Mutating an antibody Fv against a glutamine amidotransferase domain-containing protein

The target, a glutamine amidotransferase domain-containing protein from Methanocorpusculaceae (possibly a single domain of it), had the sequence: MTVAIFWDSKMTFHRLVEDSACPCEAVTPLLLSAPFYRGKYTGVIIPTGFGNTSYSKLLPALRACSGRIERYLEEGGRLLVFGAADASPNRYDWLPVDVEYHFAFGEHCLDVDTSSPRTSIFDGYDLTNFATDGWFETYEGKPLATAENGCPVLIECPIGKGTLLLASTHEYPSCTFLKKFSEGDAVSF

The starting antibody Fv was: VH: QVQLQQSGAELAKPGASVNLSCKASGYTFTRRQMHWVKQRPGQGLEWIGYISLAIGQISYNQQFKDKATLTADKSSSTAYMQLSRLTYEDSSVYYCARRDRSEDVSPSVIAVWGTGTTVTVSS VL: DVLMTQIPLSLPVSLGDQASISCRSSQNLEHPGGNTYLEWYLQKPGQSPKLLIYKVSNRASGVPDRFSGSGSGTDFTLKISRVEAEDLGVYYCFQSRPGQRTFGSGTKLEIK

Predicted structure:
């Protein structure tokens, strides 16, 4: 079991995954852009800020490998994408679904679909006052958590054999979630 | 150059069913939603529904829920609409439409339209 | 359900005139983040509809700057500063809130 985090450098999130679940591979924009790069993962995580040029150079690399990302999902891959942390509507254009994200840090009361195992992402958090980096205004897929303004902050999109999760949550996922996210068959990237 | 190629004109009797198709061509990636729109002769546009090619999610206008059945084939980037239990009121031009990915202005925008398929219901 | 009403249904003009088309929704179309997914389409005789304006006021690629959109909440306007012969046809507003999409009733722009 190996989870990859696509980001410019190692961060606390990499260590959290390793302490909670499984080995975590750091995949930089440079590595992601290399024509010989190959990976095999049980899940891939793209952290908050991927669409903000002040935080990351990741977005051009994501756009360049959009075909690989789609194939990874079709073949059974799991992909968790956080908020772009940018006001531009085009920051998710490398994904195979139509989605528009609104960037606004704030705390919200969340209505959560407790029938879904994916909502273990919230374990241990106060859902009456939960920090988010915004919400999704237009989207495809099933909302799993919705702020009081009626907009989702967690969405599940089944794609082929795989799963895309879109999250505008500010907090790190729970350990319970990370263990479940990292389980199962590895998929070639 | 983005194009949506729609199937040819249909002539059908009342009570029959017809199948319409819409194939995306002219680019390497298909749009994720395909919308369908009805226009009766000399009348306005009516939104029928959409199907997501990425996830298979379907959304219908309530008025068309029992009339239209939307399906898709991901491998050929082709969307289908079956119209059932045809009546004379179903005689119309039917458009497929979707966002053009090369015109990256907003994911919700319907920017590319097919040329339409005419369905004529007559005895 | 969101009802979209257009006024007028028919708008006779002379070439070179200004034209103004109104669209009203039965519900506030503004999302919590301030966006309004309101579009304008032109259908010329014998043609498929074509996008003119998206998100109230943004011109689609290739649309002349004589077209402008404005409005907020429930009231929206499309203006043509100098009508040309190629502008004749039927104009539709369109809203795309999650869960429902609705065309307006249409406004026919015609000579005289």
């Amino acid at each position: 079991m190996t989870v990859a985090i696509f980001w410019d450098s190692k961060m606390t999130f990499h260590r959290l995954v390793e302490d909670s679940a499984c080995p975590c591979e750091a995949v930089t924009p440079l590595l992601l852009s290399a024509p010989f790069y190959r990976g095999k993962y049980t899940g891939v995580i793209i952290p908050t800020g991927f669409g903000n040029t002040s935080y990351s150079k990741l977005l051009p690399a994501l756009r360049a490998c959009s075909g690989r990302i789609e194939r990874y999902l079709e073949e059974g891959g799991r992909l968790l994408v956080f908020g772009a942390a940018d006001a531009s509507p085009n920051r998710y254009d490398w994904l195979p679904v139509d989605v528009e994200y609104h960037f606004a840090f704030g705390e919200h009361c969340l209505d959560v679909d407790t029938s879904s195992p994916r909502t273990s992402i919230f374990d241990g958090y106060d859902l009456t006052n939960f920090a988010t980096d915004g919400w999704f205004e237009t989207y495809e897929g099933k909302p799993l958590a919705t702020a009081e303004n009626g907009c989702p902050v967690l969405i599940e999109c089944p794609i082929g054999k795989g799963t895309l999760l879109l999250a505008s949550t500010h907090e790190y996922p729970s350990c319970t979630f990370l263990k479940k996210f990292s389980e199962g068959d590895a998929v070639s990237f | 150059q983005v194009q949506l190629q729609q199937s040819g004109a249909e002539l059908a009797k009342p009570g029959a069913s017809v199948n319409l198709s819409c194939k995306a061509s002219g680019y390497t990636f298909t749009r994720r939603q395909m919308h369908w729109v009805k226009q009766r002769p000399g009348q306005g546009l009516e939104w029928i529904g959409y199907i997501s090619l990425a996830i298979g999610q379907i959304s219908y206008n309530q008025q068309f829920k029992d009339k239209a059945t939307l399906t898709a084939d991901k491998s050929s980037s082709t969307a289908y609409m079956q119209l059932s239990r045809l009546t004379y009121e179903d005689s119309s031009v039917y458009y497929c439409a979707r966002r053009d990915r090369s015109e990256d202005v907003s994911p919700s925008v319907i920017a590319v339209w097919g040329t339409g398929t005419t369905v004529t219901v007559s005895s | 359900d969101v009802l979209m009403t257009q006024i007028p249904l028919s708008l006779p003009v002379s070439l070179g005139d200004q034209a103004s088309i109104s669209c009203r929704s039965s519900q506030n179309l503004e999302h919590p983040g301030g966006n309004t997914y309101l579009e304008w389409y032109l259908q010329k005789p014998g043609q498929s509809p074509k996008l003119l304006i998206y998100k109230v006021s943004n011109r689609a690629s290739g649309v002349p700057d004589r077209f402008s959109g404005s409005g907020s909440g429930t009231d929206f306007t499309l203006k043509i500063s100098r009508v040309e012969a190629e502008d004749l046809g039927v104009y539709y507003c369109f809203q795309s809130r999650p869960g429902q999409r609705t065309f307006g009733s249409g406004t026919k722009l015609e000579i005289k």

The site centred on target residues D93 to E100 and W135 to G141, flanked by a helix bearing E70 and E74. It was strongly acidic, with nonpolar patches around P96, W135 and I159. Residues are numbered sequentially along each chain, not by an antibody scheme. None of these binders was made or assayed, so every structure and binding effect is a prediction.

The first variant, heavy-chain F29I + light-chain G34W, changed residues that only grazed the target, F29 at S66 and E70 and G34 at E137. Predicted affinity was far lower than for the starting design, which remained the running best. No reliable pose emerged. The light-chain loop may have needed glycine's flexibility, or F29 may have supported its own loop.

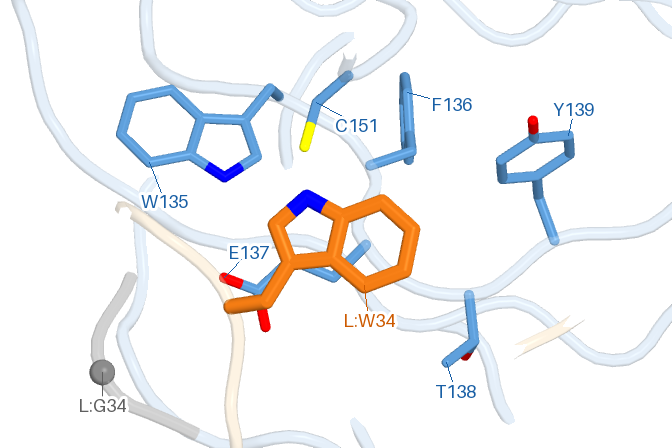
Light-chain G34W laid onto the earlier pose near target W135 to Y139 and C151, with the old side chain gray, the new one orange and target residues blue. Throughout, dashed lines are the polar contacts of just the one model drawn; the text goes by what most predictions agree on, which may be fewer bonds.

In heavy-chain I55L + P107K + light-chain Y37L, the isoleucine had packed against target E140, P158 and I159, and the proline had brushed P89 and D98 to E100. The tyrosine had hydrogen-bonded to target E100 and E137 and rested on T138. The set was predicted to destabilize the complex severely. The binder could not be placed confidently, but leucine's inability to make the tyrosine's hydrogen bonds was one plausible cause.

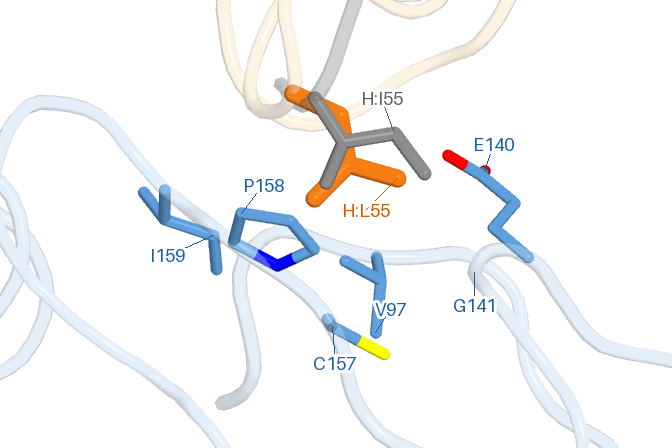
Heavy-chain I55L among target V97, E140, P158 and I159.

Heavy-chain D104S + P107L + light-chain P98N altered marginal contacts with target N90, the E100 region and E137, respectively. Predicted affinity was essentially unchanged, and the mutations were not kept. L107 still grazed target E100, while S104 and N98 made no lasting contact, suggesting that the original side chains contributed little here.

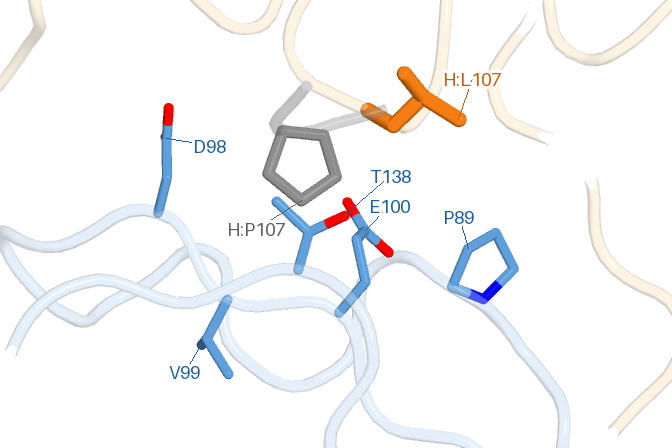
Heavy-chain P107L beside target P89, D98, V99 and E100.

Heavy-chain D104N + light-chain G33E + Y37R involved the aspartate near target N90, a glycine whose backbone bonded to target E137, and the tyrosine bridging target E100 and E137. Predicted affinity fell sharply, and no dependable pose was found. Arginine might have suited the acids in charge but not in shape, and the new glutamate may have been repelled.

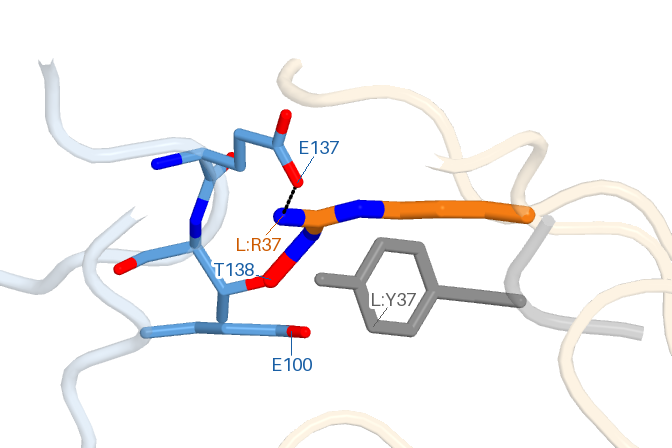
Light-chain Y37R with target E100, E137 and T138.

Before heavy-chain R31E + A54P, the arginine had formed a salt bridge with target D98, and the alanine had lain against target P96. This pair was predicted to destabilize the complex greatly. Both new residues contacted P96, but the D98 bridge disappeared, as did that between heavy-chain R32 and target E70. Charge reversal on an acidic surface was a likely cause, although proline could also have strained its loop.

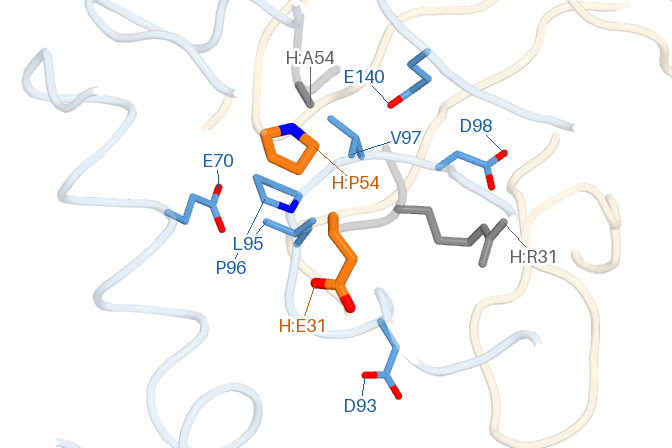
Heavy-chain R31E + A54P near target E70, P96 and D98.

Heavy-chain I55L + light-chain Y37T revisited the isoleucine on target P158 and I159 and the tyrosine bonded to target E100 and E137. The result was a much lower predicted affinity. L55 kept its neighbours and added target V97 and C157, whereas T37 had no steady contact. Threonine was probably too short to stand in for tyrosine.

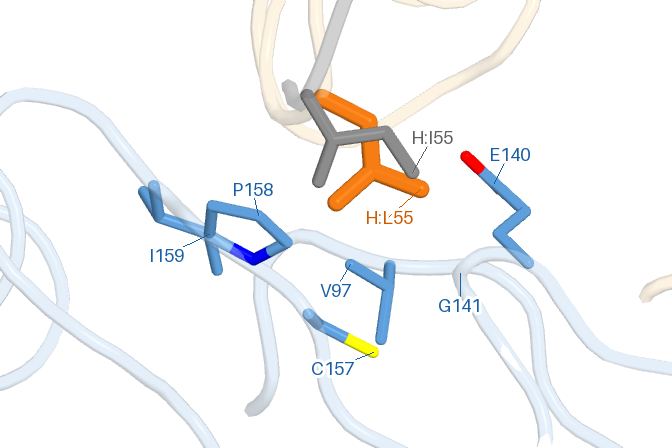
Heavy-chain I55L with target V97, E140 and C157 to I159.

Heavy-chain R32W + Q33H + A54W replaced an arginine paired with target E70, a glutamine bonded to target E140, and the alanine on target P96. Predicted affinity was far lower, with no trustworthy pose to inspect. The tryptophans may have crowded the P96 region while a favourable charge was lost.

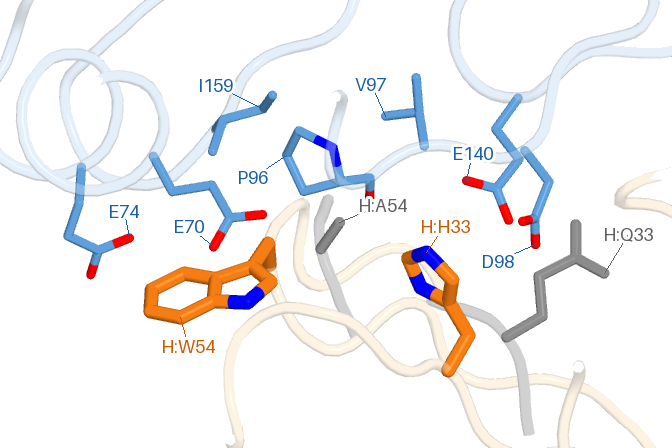
Heavy-chain Q33H + A54W near target P96, D98 and E140.

In heavy-chain R101E + light-chain G33L, the arginine had leaned on target D93 and the glycine backbone had bonded to target E137. Together they were predicted to destabilize the complex. L33 reached target W135 and made a backbone hydrogen bond to target H102, but E101 disengaged, and heavy-chain R31 and R32 lost their salt bridges. Repulsion near D93 may have shifted the binder.

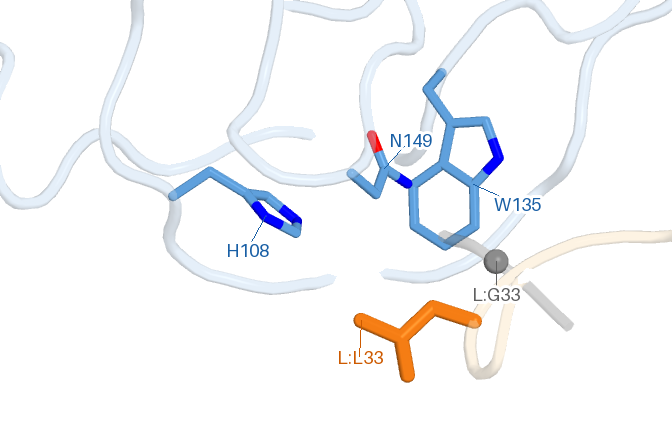
Light-chain G33L near target H108, W135 and N149, with the old binder laid onto the new pose.

Heavy-chain Q57Y + R99T + light-chain Y37S changed a glutamine bonded to the target's G141 backbone, an arginine skimming target D98, and the tyrosine between target E100 and E137. Predicted affinity dropped steeply. Y57 packed against G141 and T99 bonded to D98, but S37 merely brushed target T138, and light-chain N35 lost its bond to E137. The new contacts apparently could not offset the weakened light-chain network.

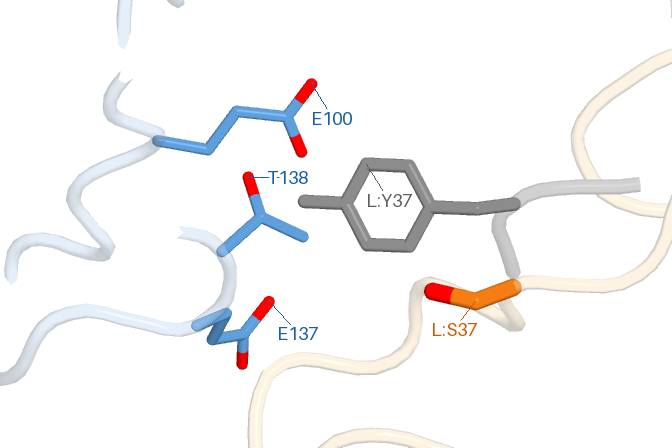
Light-chain Y37S beside target E100, E137 and T138.

Heavy-chain F29Y + R32S + S52K affected the phenylalanine near target S66, the arginine on target E70 and P96, and a serine bonded to target E140. The combination was predicted to destabilize the complex strongly and yielded no credible pose. Lysine may have been too long for the serine's place despite its complementary charge, and S32 could not supply a salt bridge.

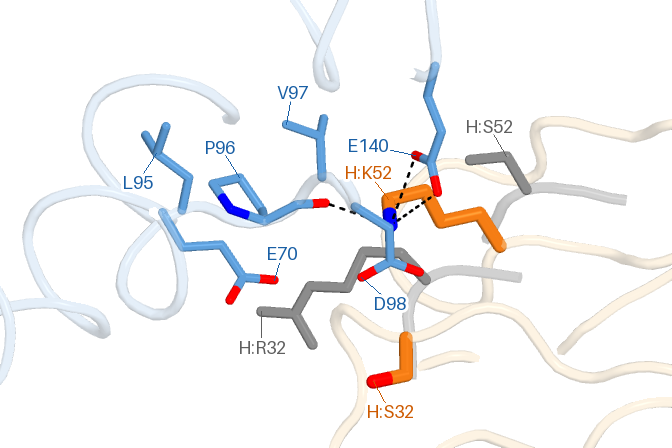
Heavy-chain R32S + S52K with target E70, P96 and E140.

Heavy-chain D104K + light-chain P32Q exchanged the aspartate near target N90 and a proline nestled against target W135, N149 and C151. Predicted affinity was much lower. The pose was uncertain, but losing proline's rigidity and nonpolar packing offered a possible explanation.

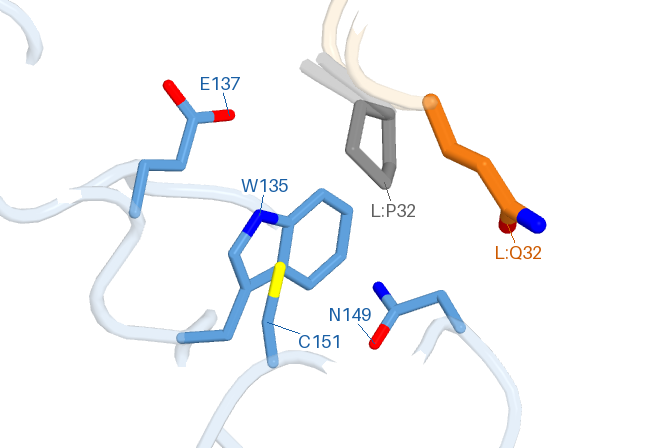
Light-chain P32Q among target W135, E137, N149 and C151.

In heavy-chain Q57E + light-chain H31F, the glutamine had bonded to the target's G141 backbone and the histidine had packed against target E137. Predicted affinity was higher, and this variant replaced the starting design as the running best. F31 stayed on E137, E57 sat close to the like-charged target E140, and heavy-chain R31 moved from target D98 to E70 and E74. Phenylalanine packing seemed the likelier source of the gain, although neither mutation was tried alone.

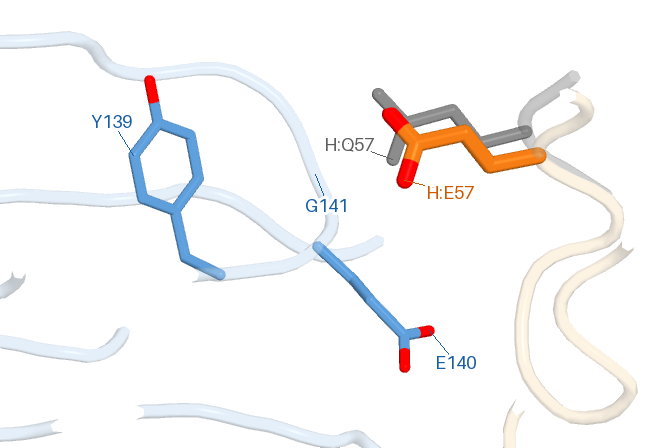
Heavy-chain Q57E beside target Y139, E140 and G141.

On that background, heavy-chain P107M + light-chain F31D + K55M replaced a proline now packed along target D98 to E100, the phenylalanine on target E137, and a lysine just reaching E100. These mutations were predicted to destabilize the complex and were dropped. M107 contacted target P89 and E100, M55 had no stable partner, and D31 put a negative charge beside E137. Adding an acid while removing a base probably suited this surface poorly.

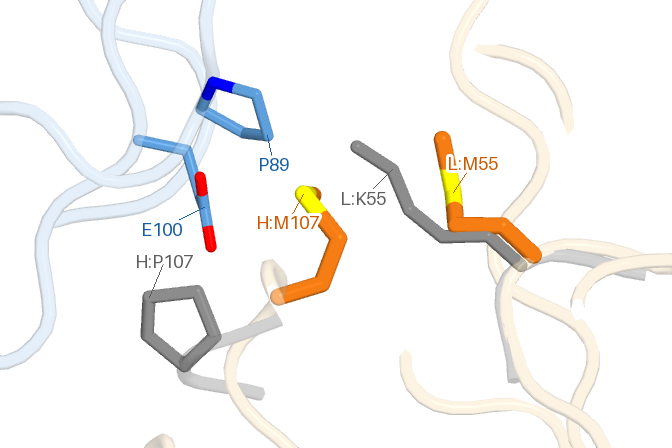
Heavy-chain P107M + light-chain K55M near target P89 and E100, with the old binder laid onto the new pose.

Heavy-chain E57Q + R101K + A111L changed the glutamate beside target E140, an arginine now only grazing target D93, and an alanine with no steady target contact. The set was predicted to stabilize the complex and became the running best. Q57 regained its bond to the target's G141 backbone. K101 lay against target D93, bonded to the V99 backbone and formed a salt bridge with E100. Relieved repulsion and the new ion pair may both have helped; contacts did not explain any role for L111.

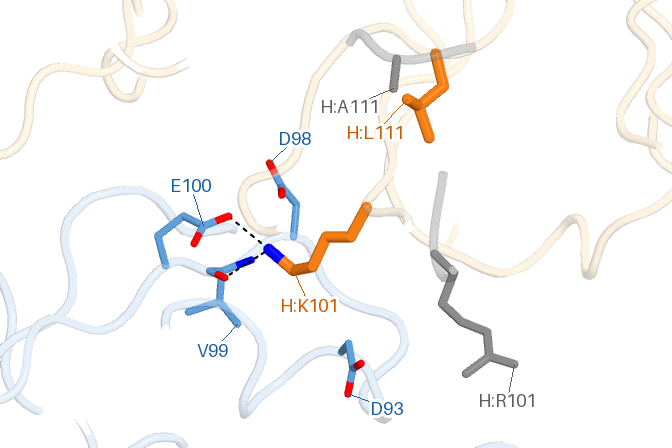
Heavy-chain R101K + A111L with target D93, D98, V99 and E100.

Heavy-chain R31Q + K101V + S108Y then altered that lysine, a serine bonded to target D98 and E100, and an arginine engaging target E70 and the D93 to L95 backbone. Predicted affinity was far lower than for the running best. Q31 kept only a hydrogen bond to E70, V101 scarcely reached D93, and Y108 packed against target V99, E100 and T138. That packing presumably could not replace the lost charges and hydrogen bonds.

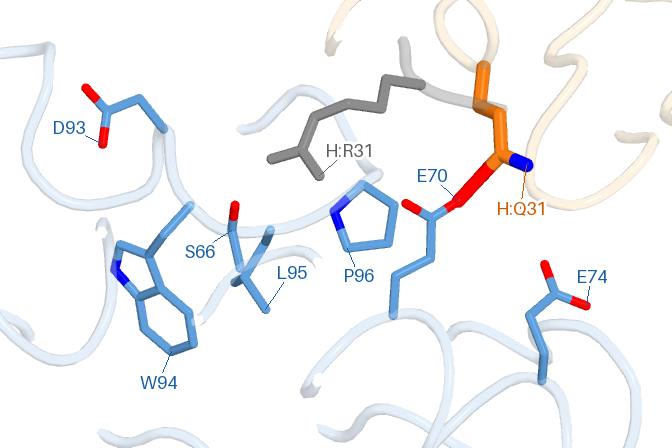
Heavy-chain R31Q near target E70 and D93 to P96.

The best design overall carried heavy-chain R101K + A111L + light-chain H31F, with heavy-chain Q57 restored. Its interface was confidently modelled and its predicted affinity was far higher than at the start. Its sequence was: VH: QVQLQQSGAELAKPGASVNLSCKASGYTFTRRQMHWVKQRPGQGLEWIGYISLAIGQISYNQQFKDKATLTADKSSSTAYMQLSRLTYEDSSVYYCARRDKSEDVSPSVILVWGTGTTVTVSS VL: DVLMTQIPLSLPVSLGDQASISCRSSQNLEFPGGNTYLEWYLQKPGQSPKLLIYKVSNRASGVPDRFSGSGSGTDFTLKISRVEAEDLGVYYCFQSRPGQRTFGSGTKLEIK

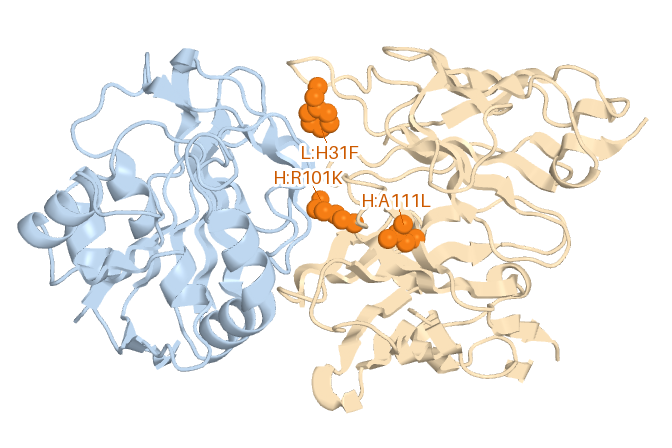
The final complex, with the target pale blue, the binder pale orange and side chains differing from the start as orange spheres.

The predictions favoured positive charges and hydrogen-bond donors fitted to an acidic surface. In the heavy chain, these were R31 and R32 along target E70 and D93 to D98, K101 at E100, small S52 and S108 at E140 and D98, Q33 between those acids, and neutral Q57 at G141. Compact nonpolar heavy-chain A54 and I55 covered target P96 and P158. In the light chain, F31 and P32 supplied ring packing near target E137 and W135, while N35 and Y37 bonded to E137. Every variant that replaced Y37 had far lower predicted affinity. Because mutations always came in groups, individual roles remain inferred, but the predictions generally disfavoured adding acids near target carboxylates, removing engaged basic residues, and putting bulky side chains in place of small ones.